Fitting an antibody to a Pedobacter GntR family protein

A surface that mixes charged and oily side chains poses an awkward problem: a binder must cover the hydrophobic patches without burying charges unpartnered. This site, on a regulatory GntR family protein from Pedobacter, offered that mixture, with lysines and an aspartate among leucines and a methionine. The binder was an antibody Fv. All structures and outcomes here were computed by a prediction model, and real binding may differ.

Target: MNNLDNEIESKREPELPIYRKLALSLATDIKAGMYKIGALIPSIGESSKLHGLSIPTIAAAYDLLKKHGIIGLNVSNRYAVKSKNLERFLAEELKMTRQARSQSK

Starting antibody: VH: QVQLVQSGAEVKKPGASVKVSCKASGYSILLQRNHWVRQAPGQGLEWMGTISPLLDTTNYAQKFQGRVSMTRDTSTSTVYMELSSLRYEDTAVYYCARANLTPQEGSSARDAPENDYWGQGTLVTVSS VL: QSVLTQPASVSGSPGQSITISCTGTSSDVGYGFDVSWYQQHPGKAPKLMIYEVSKRPSGVSSRFSGSKSGNTASLTISGLQAEDEADYYCFSFGKGFRLVFGGGTKLTVL

Predicted structure:
Amino acid sequence: MNNLDNEIESKREPELPIYRKLALSLATDIKAGMYKIGALIPSIGESSKLHGLSIPTIAAAYDLLKKHGIIGLNVSNRYAVKSKNLERFLAEELKMTRQARSQSK
Amino acid sequence: QVQLVQSGAEVKKPGASVKVSCKASGYSILLQRNHWVRQAPGQGLEWMGTISPLLDTTNYAQKFQGRVSMTRDTSTSTVYMELSSLRYEDTAVYYCARANLTPQEGSSARDAPENDYWGQGTLVTVSS
Amino acid sequence: QSVLTQPASVSGSPGQSITISCTGTSSDVGYGFDVSWYQQHPGKAPKLMIYEVSKRPSGVSSRFSGSKSGNTASLTISGLQAEDEADYYCFSFGKGFRLVFGGGTKLTVL
């Protein structure tokens, strides 16, 4: 077994399901200040067009963020940012990413 | 700490292409959008485009659509910006930038958040 | 044209306070986006001075303050010093992941 094969395997990124990548990407956009608390984010339909992803995939990403209290539906049934306190969500998703990299070695 | 380190200055002829690299150290580039902003001599800041390394998606300013390509290499935490069909007007300092987004273990709400980091800039000179 | 409008230049004497304005519209930057301010000395990368309208990063002097009223954000520098002479840019996120910069304001300390 040669050193190159080990290095190639150790450098592979484990694939996350695309809905988790989207949720993580939107959370990082919120933390970066792209959306203020109370701001509308794109609807599921708008996000499907923006990202070229299926409606169920967008809905799964939004459900994940909603479960963590990051976004929620307002009185007009539109998704809006509820909390910029993303530390727990980001740490949990980053931990899962690091654990997957570790296991793939 | 987190640093964005860009490739060195380049001199190009009109019609050529240039590819500028931007490497993150101390943190993975994957999780945050990377923006490319340029500044011609004596001019203001001009947004060129954005890449999400995690989604492998890009959004370019209309002015550069068709001439710019932004890519990433996740294994080296590096993003790239390539500008083709160079003109004299493309002479500028090219910056990569990101908002700082690091969930720090042991971090508290008492720490002031950092919202972005900028690379040192890369001078690209287009001259015959 | 720039989406965020700033005066081309402002000036002040040492010890005075000055204010730099930044005017946009909600359609250009969207609701809920926070205005940030960058300082740039010649030959240097921009440095973040104010984020989320009025917050200062660690290490930025309390002489710098920010505010917003309607579609106009303001950067105020009190106790003006020679080292404050620089270009200042307001910034906001725009639609489609754009970065939206004002045209920049040259501050001269006389």

Numbering runs sequentially along each chain, and residues not marked heavy or light belong to the target. Each design was built on the best so far, the incumbent, and compared with it.

1. Summary for heavy Arg33Lys, Leu54Arg and Pro103Thr: a large predicted setback, with no reliable pose. Heavy Arg33 had formed a salt bridge with target Asp29, heavy Leu54 had rested against Lys21 and Leu24, and heavy Pro103 had made no lasting contact. A shorter cation may have missed the aspartate, or the new arginine may have repelled Lys21.

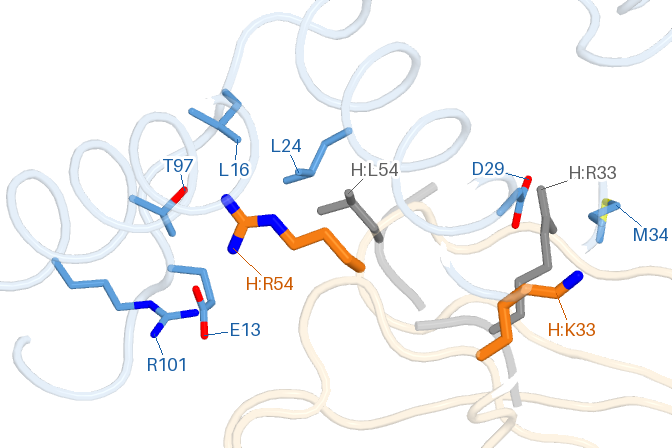
Heavy Leu54Arg and Arg33Lys overlaid on the earlier pose near Leu24 and Asp29, with old side chains gray, new ones orange and target residues blue. Here and below, any dashes link polar atoms that lie close in one sampled model; the description keeps to bonds found in a majority of the models.

2. The light Tyr31Ala and Phe97Met variant's predicted grip was far looser than before, and its placement was uncertain. Light Tyr31 had only grazed Ala39, but light Phe97 had nestled against Met34, Leu50 and His51. Flexible methionine may have been a poor replacement for a flat ring there.

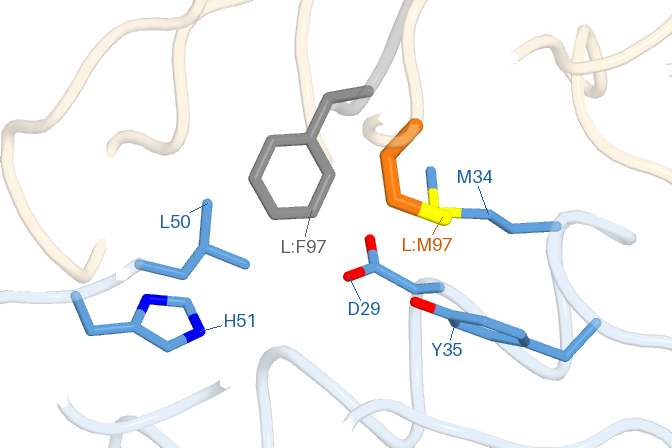
Light Phe97Met overlaid on the earlier pose near Met34, Leu50 and His51.

3. With heavy Leu30Tyr, heavy Arg33Trp and light Phe33Leu engineered in, the target was predicted to find a far looser partner. No dependable pose emerged. Heavy Leu30 had touched Glu13, while light Phe33 had no steady partner. Tryptophan could not replace the charge pairing between heavy Arg33 and Asp29, a plausible cause.

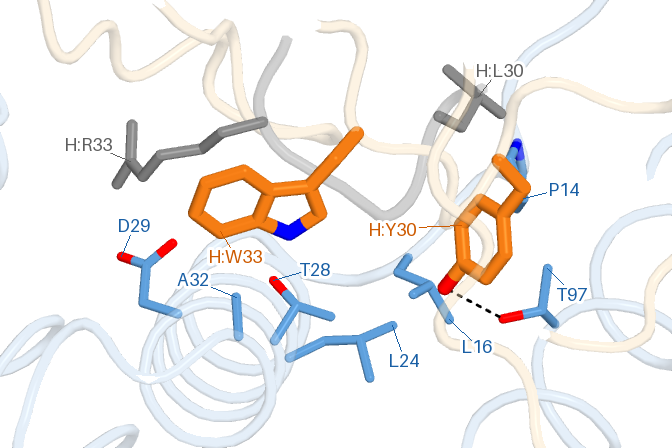
Heavy Leu30Tyr and Arg33Trp with Pro14, Thr28 and Asp29.

4. With heavy Leu30Met, light Gly32Arg and light Asp34Asn, affinity was expected to decrease. The antibody sat differently, heavy Met30 lost the leucine's contact with Glu13, and neither light position still brushed Lys36. Adding a positive charge and removing a negative one beside that lysine probably made the loop less welcome.

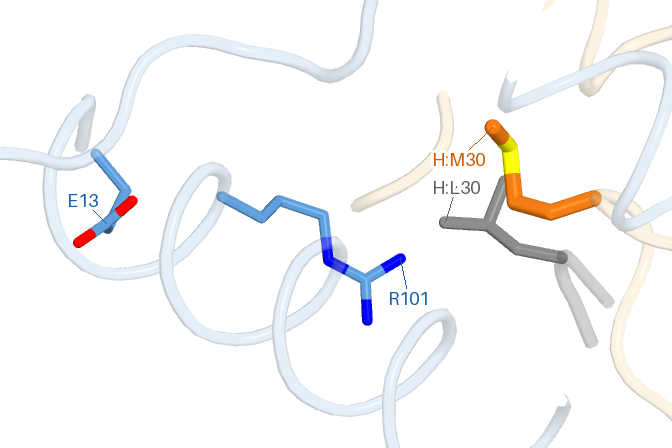
Heavy Leu30Met with Glu13 and Arg101.

5. Light Phe33Tyr and Phe97Gly: a much worse predicted binder, without a trustworthy pose. Light Phe33 had made no lasting contact, so suspicion fell on the glycine, which left no side chain to cover Met34, Leu50 and His51.

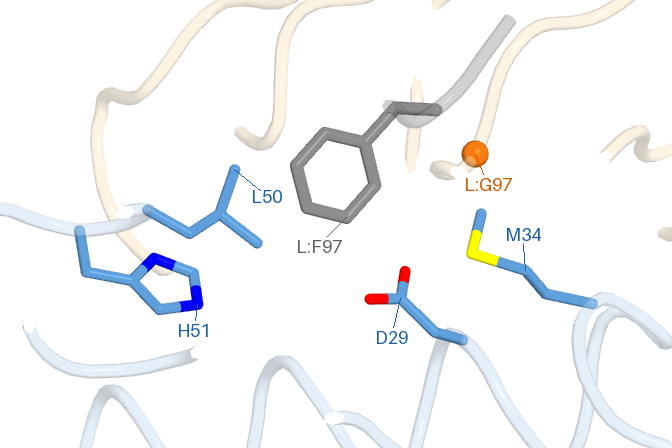
Light Phe97Gly overlaid on the earlier pose near Met34, Leu50 and His51.

6. Summary for heavy Tyr27Met, light Asp34Glu and light Glu52Gln: a predicted improvement, and the new incumbent. Light Glu34 settled against Lys36, which the aspartate had only skimmed, perhaps because an extra methylene carried the acid farther. Light Gln52 still grazed Lys84, and heavy position 27 stayed out of contact. As the pose shifted, heavy Leu30 met Ile8 and Pro14, and heavy Asn59 hydrogen-bonded to the Leu50 backbone. All three substitutions were kept, and none could claim the gain alone.

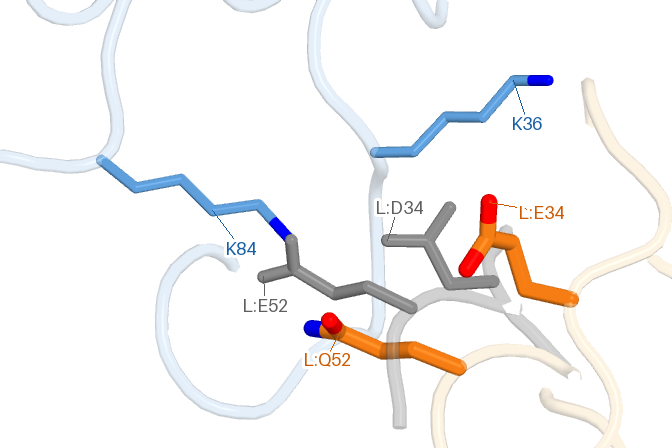
Light Asp34Glu and Glu52Gln with Lys36 and Lys84.

7. The heavy Leu31Pro and Arg33Tyr variant's modelled grip was far looser than the incumbent's, with no convincing pose. Heavy Leu31 had touched Ile8 and made a backbone hydrogen bond to Thr28. Proline could have distorted that backbone, while tyrosine gave up the salt bridge to Asp29.

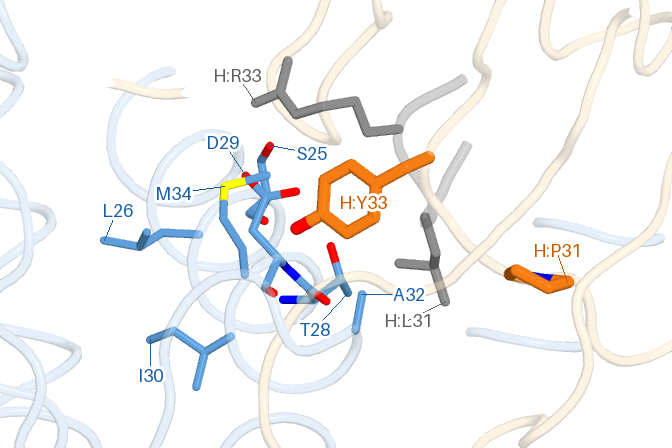
Heavy Leu31Pro and Arg33Tyr overlaid on the earlier pose near Thr28 and Asp29.

8. Given heavy Leu101Tyr and Glu105Leu, the target was predicted to find an essentially unchanged partner. In a shifted pose, heavy Tyr101 kept the leucine's contact with Lys31 but lost Ala32, while heavy Leu105 reached Asp5, which the glutamate had not. Loss and gain may have cancelled, and the incumbent stayed.

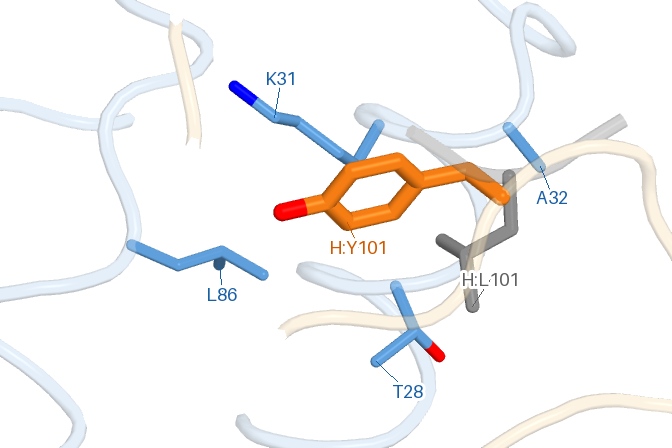
Heavy Leu101Tyr with Lys31 and Ala32.

9. With heavy Leu31Lys and light Phe93Met, affinity was expected to fall sharply, and the model could not place the antibody reliably. Heavy Leu31 had lain against oily Ile8, an unpromising neighbour for a charge. Light Phe93 had covered Gly33 and Met34, where a ring may have fitted better than a flexible chain.

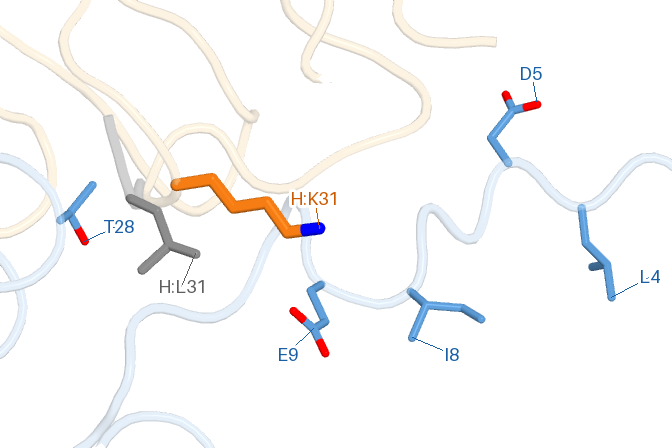
Heavy Leu31Lys with Ile8, Glu9 and Thr28.

10. Heavy Asn100Pro, heavy Thr102Ile and light Glu34Asp: a much worse predicted binder, lacking a credible pose. Heavy Asn100 had skimmed Lys31 and Ala32, and heavy Thr102 only Lys31. Proline may have bent their loop, while the shorter light-chain acid may have fallen short of Lys36.

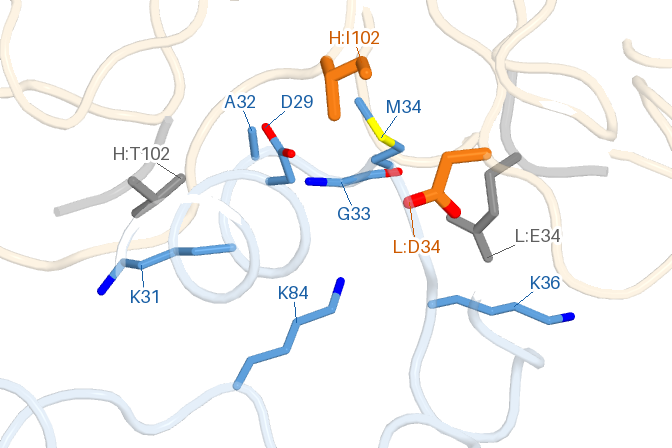
Heavy Thr102Ile and light Glu34Asp overlaid on the earlier pose near Lys31, Ala32 and Lys36.

11. Summary for light Tyr31Arg, Glu34Arg and Phe97Leu: a large predicted setback, with the pose unresolved. Light Tyr31 had rested on Ala39 and Leu40, and light Glu34 on Lys36, so arginines probably suited neither spot. Leucine also removed the ring from Met34, Leu50 and His51.

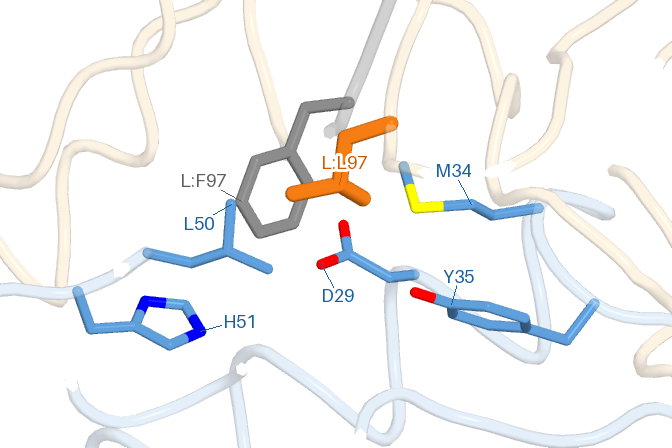
Light Phe97Leu overlaid on the earlier pose near Met34, Leu50 and His51.

12. The heavy Leu30Ile, Arg33Lys and Leu55Asn variant's computed grip was far looser, and no firm pose appeared. Heavy Leu30 had contacted Ile8 and Pro14, and heavy Leu55 had lain along Lys21, Leu22 and Ser25, a partly oily surface ill suited to asparagine. Lysine also may have lacked arginine's reach toward Asp29.

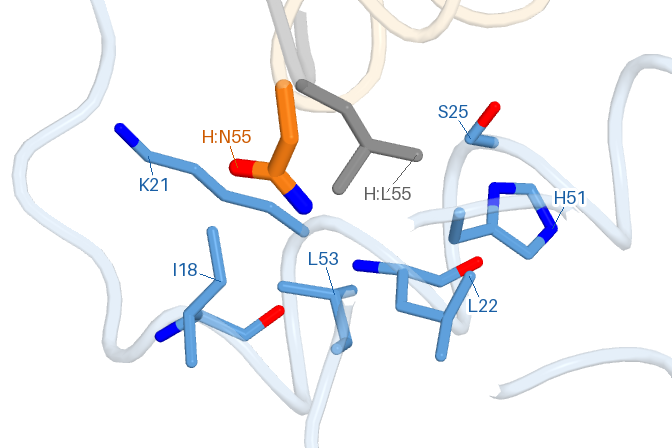
Heavy Leu55Asn overlaid on the earlier pose near Lys21, Leu22 and Ser25.

13. Faced with heavy Leu54Lys, heavy Leu101Asp and light Glu34Leu, the target was predicted to find a far looser partner, one with no assured pose. Charges replaced the leucines that had touched Pro14, Lys21 and Leu24 (heavy Leu54) and Lys31 and Ala32 (heavy Leu101), while Lys36 lost its acidic neighbour. Any of these could have hurt.

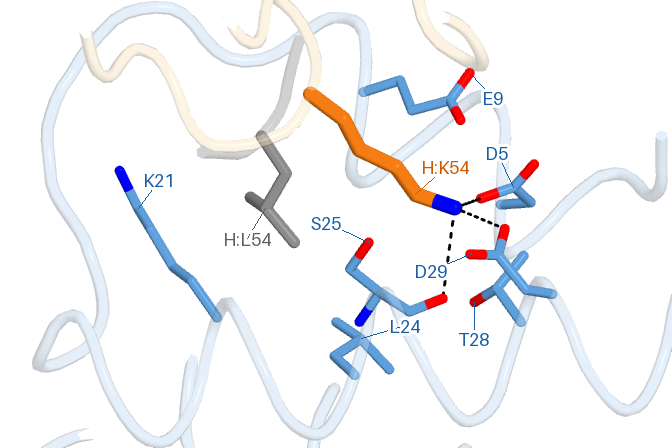
Heavy Leu54Lys with Lys21, Leu24 and Ser25.

14. With heavy Arg33Met and Leu55Ile, affinity was expected to drop steeply, and the pose was doubtful. Methionine offered length but no charge for Asp29. Isoleucine kept an oily side chain where heavy Leu55 had met Lys21, Leu22 and Ser25, though with different branching.

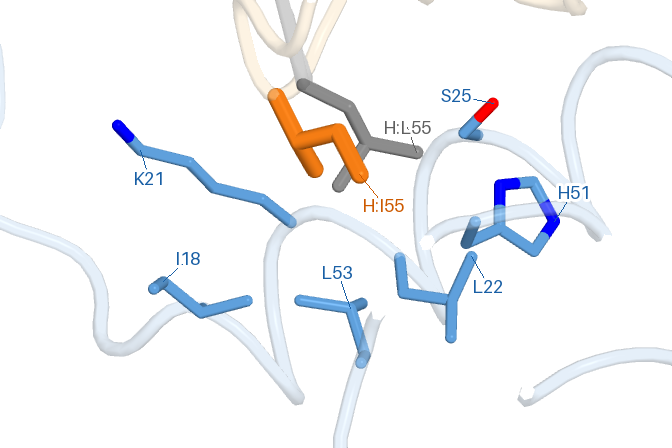
Heavy Leu55Ile with Lys21, Leu22 and Ser25.

15. Heavy Asn100Ser, heavy Gly106Glu and light Phe93Arg: a much worse predicted binder. Light Arg93 kept Met34 but lost Gly33, heavy Ser100 no longer brushed Lys31 and Ala32, and heavy position 106 remained out of contact. The pose shifted, breaking the hydrogen bonds from heavy Leu31 to Thr28 and heavy Asn59 to Leu50. Arginine may have been too polar for the ring's place.

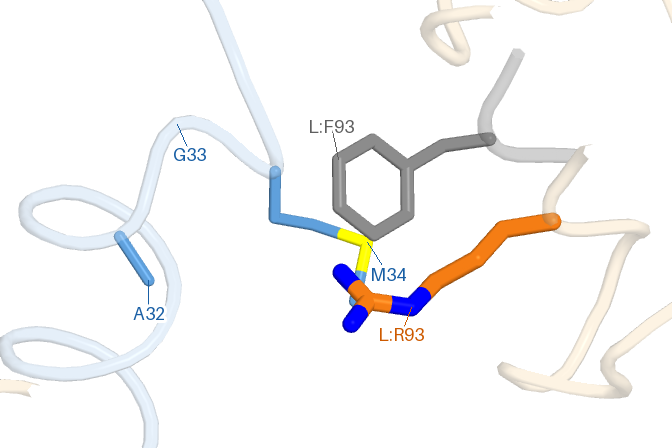
Light Phe93Arg with Ala32, Gly33 and Met34.

16. Summary for light Phe93Arg and Arg98Lys: a predicted setback. Light Arg93 held neither Gly33 nor Met34, and light position 98 had no steady contact before or after. In the shifted pose, heavy Arg33 gained a hydrogen bond to Ser25, but heavy Leu31 lost its bond to Thr28 and light Glu34 left Lys36. The missing ring again seemed the likelier cause.

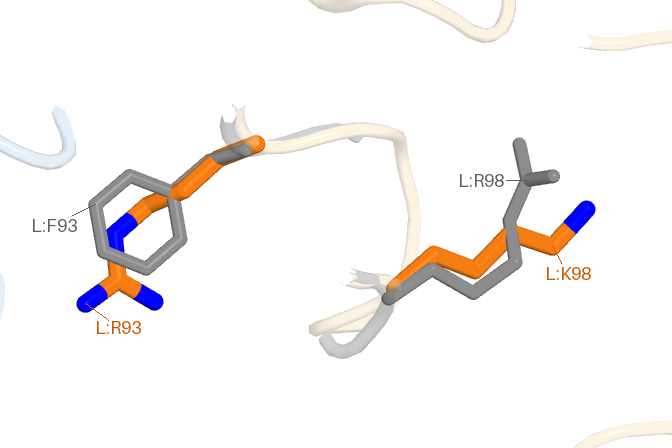
Light Phe93Arg and Arg98Lys, with the old binder overlaid on the new pose and no target residue close enough to draw.

17. The heavy Leu55Ile and Pro103Ser variant's predicted grip was tighter than before, making it the incumbent. Heavy Ile55 kept Lys21 and Leu22 but released Ser25, which now hydrogen-bonded to the backbone of heavy Pro53. That proline also met Thr28, and heavy Thr57 hydrogen-bonded to His51. The heavy Leu31 bond to Thr28, the heavy Leu54 contact with Lys21 and a heavy Arg72 salt bridge to Glu13 were lost. Heavy position 103 made no steady contact either way, though it may have changed its loop's shape, so credit remained shared. Isoleucine's acceptance here pointed to heavy Arg33Met as the trouble in design 14.

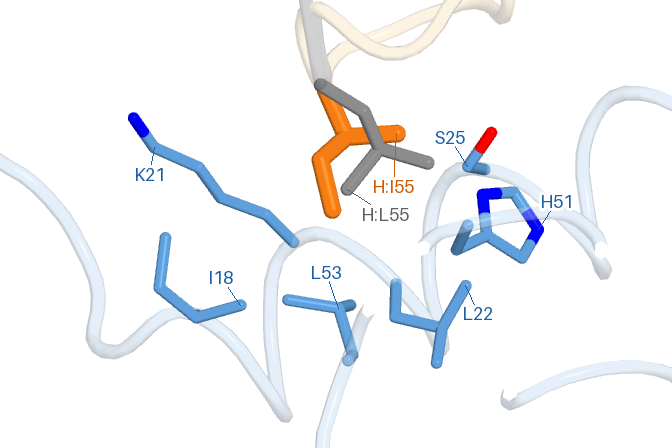
Heavy Leu55Ile with Lys21, Leu22, Ser25 and His51.

Design 17 was the best overall, with a confident modelled interface and far better predicted binding than the start. It carried heavy Tyr27Met, Leu55Ile and Pro103Ser, plus light Asp34Glu and Glu52Gln.

Final antibody: VH: QVQLVQSGAEVKKPGASVKVSCKASGMSILLQRNHWVRQAPGQGLEWMGTISPLIDTTNYAQKFQGRVSMTRDTSTSTVYMELSSLRYEDTAVYYCARANLTSQEGSSARDAPENDYWGQGTLVTVSS VL: QSVLTQPASVSGSPGQSITISCTGTSSDVGYGFEVSWYQQHPGKAPKLMIYQVSKRPSGVSSRFSGSKSGNTASLTISGLQAEDEADYYCFSFGKGFRLVFGGGTKLTVL

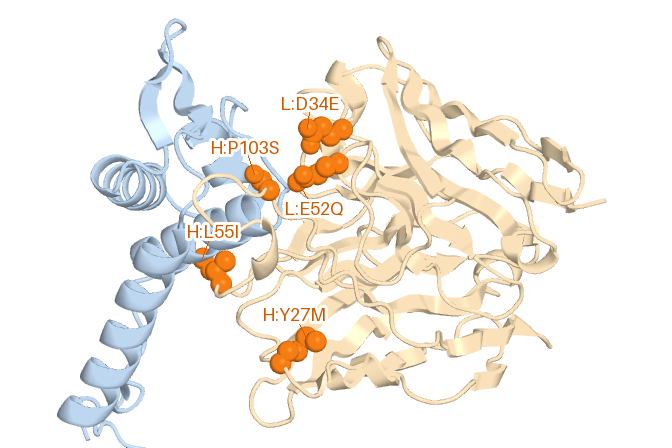
The final complex, with the target pale blue, the binder pale orange and side chains that differ from the start as orange spheres.

For this target, the predictions favored two charge pairs: heavy Arg33 with Asp29, and light Glu34 with Lys36, both salt bridges in the final model. They favored aromatic rings at light Phe93 and Phe97, around Met34, and at light Tyr31, against Ala39. Aliphatic heavy Leu54 and Ile55 suited Leu24, Lys21 and Leu22. Hydrogen bonds completed the fit, linking heavy Pro53 to Ser25, heavy Thr57 to His51, heavy Asn59 to Leu50, heavy Leu101 to Ala32 and heavy Thr102 to Lys31.

The predictions argued against replacing heavy Arg33, even with lysine, removing either of those phenylalanine rings, or putting positive charge at heavy position 54 or beside Lys36. Because substitutions always came in groups, these remained inferences from recurring patterns.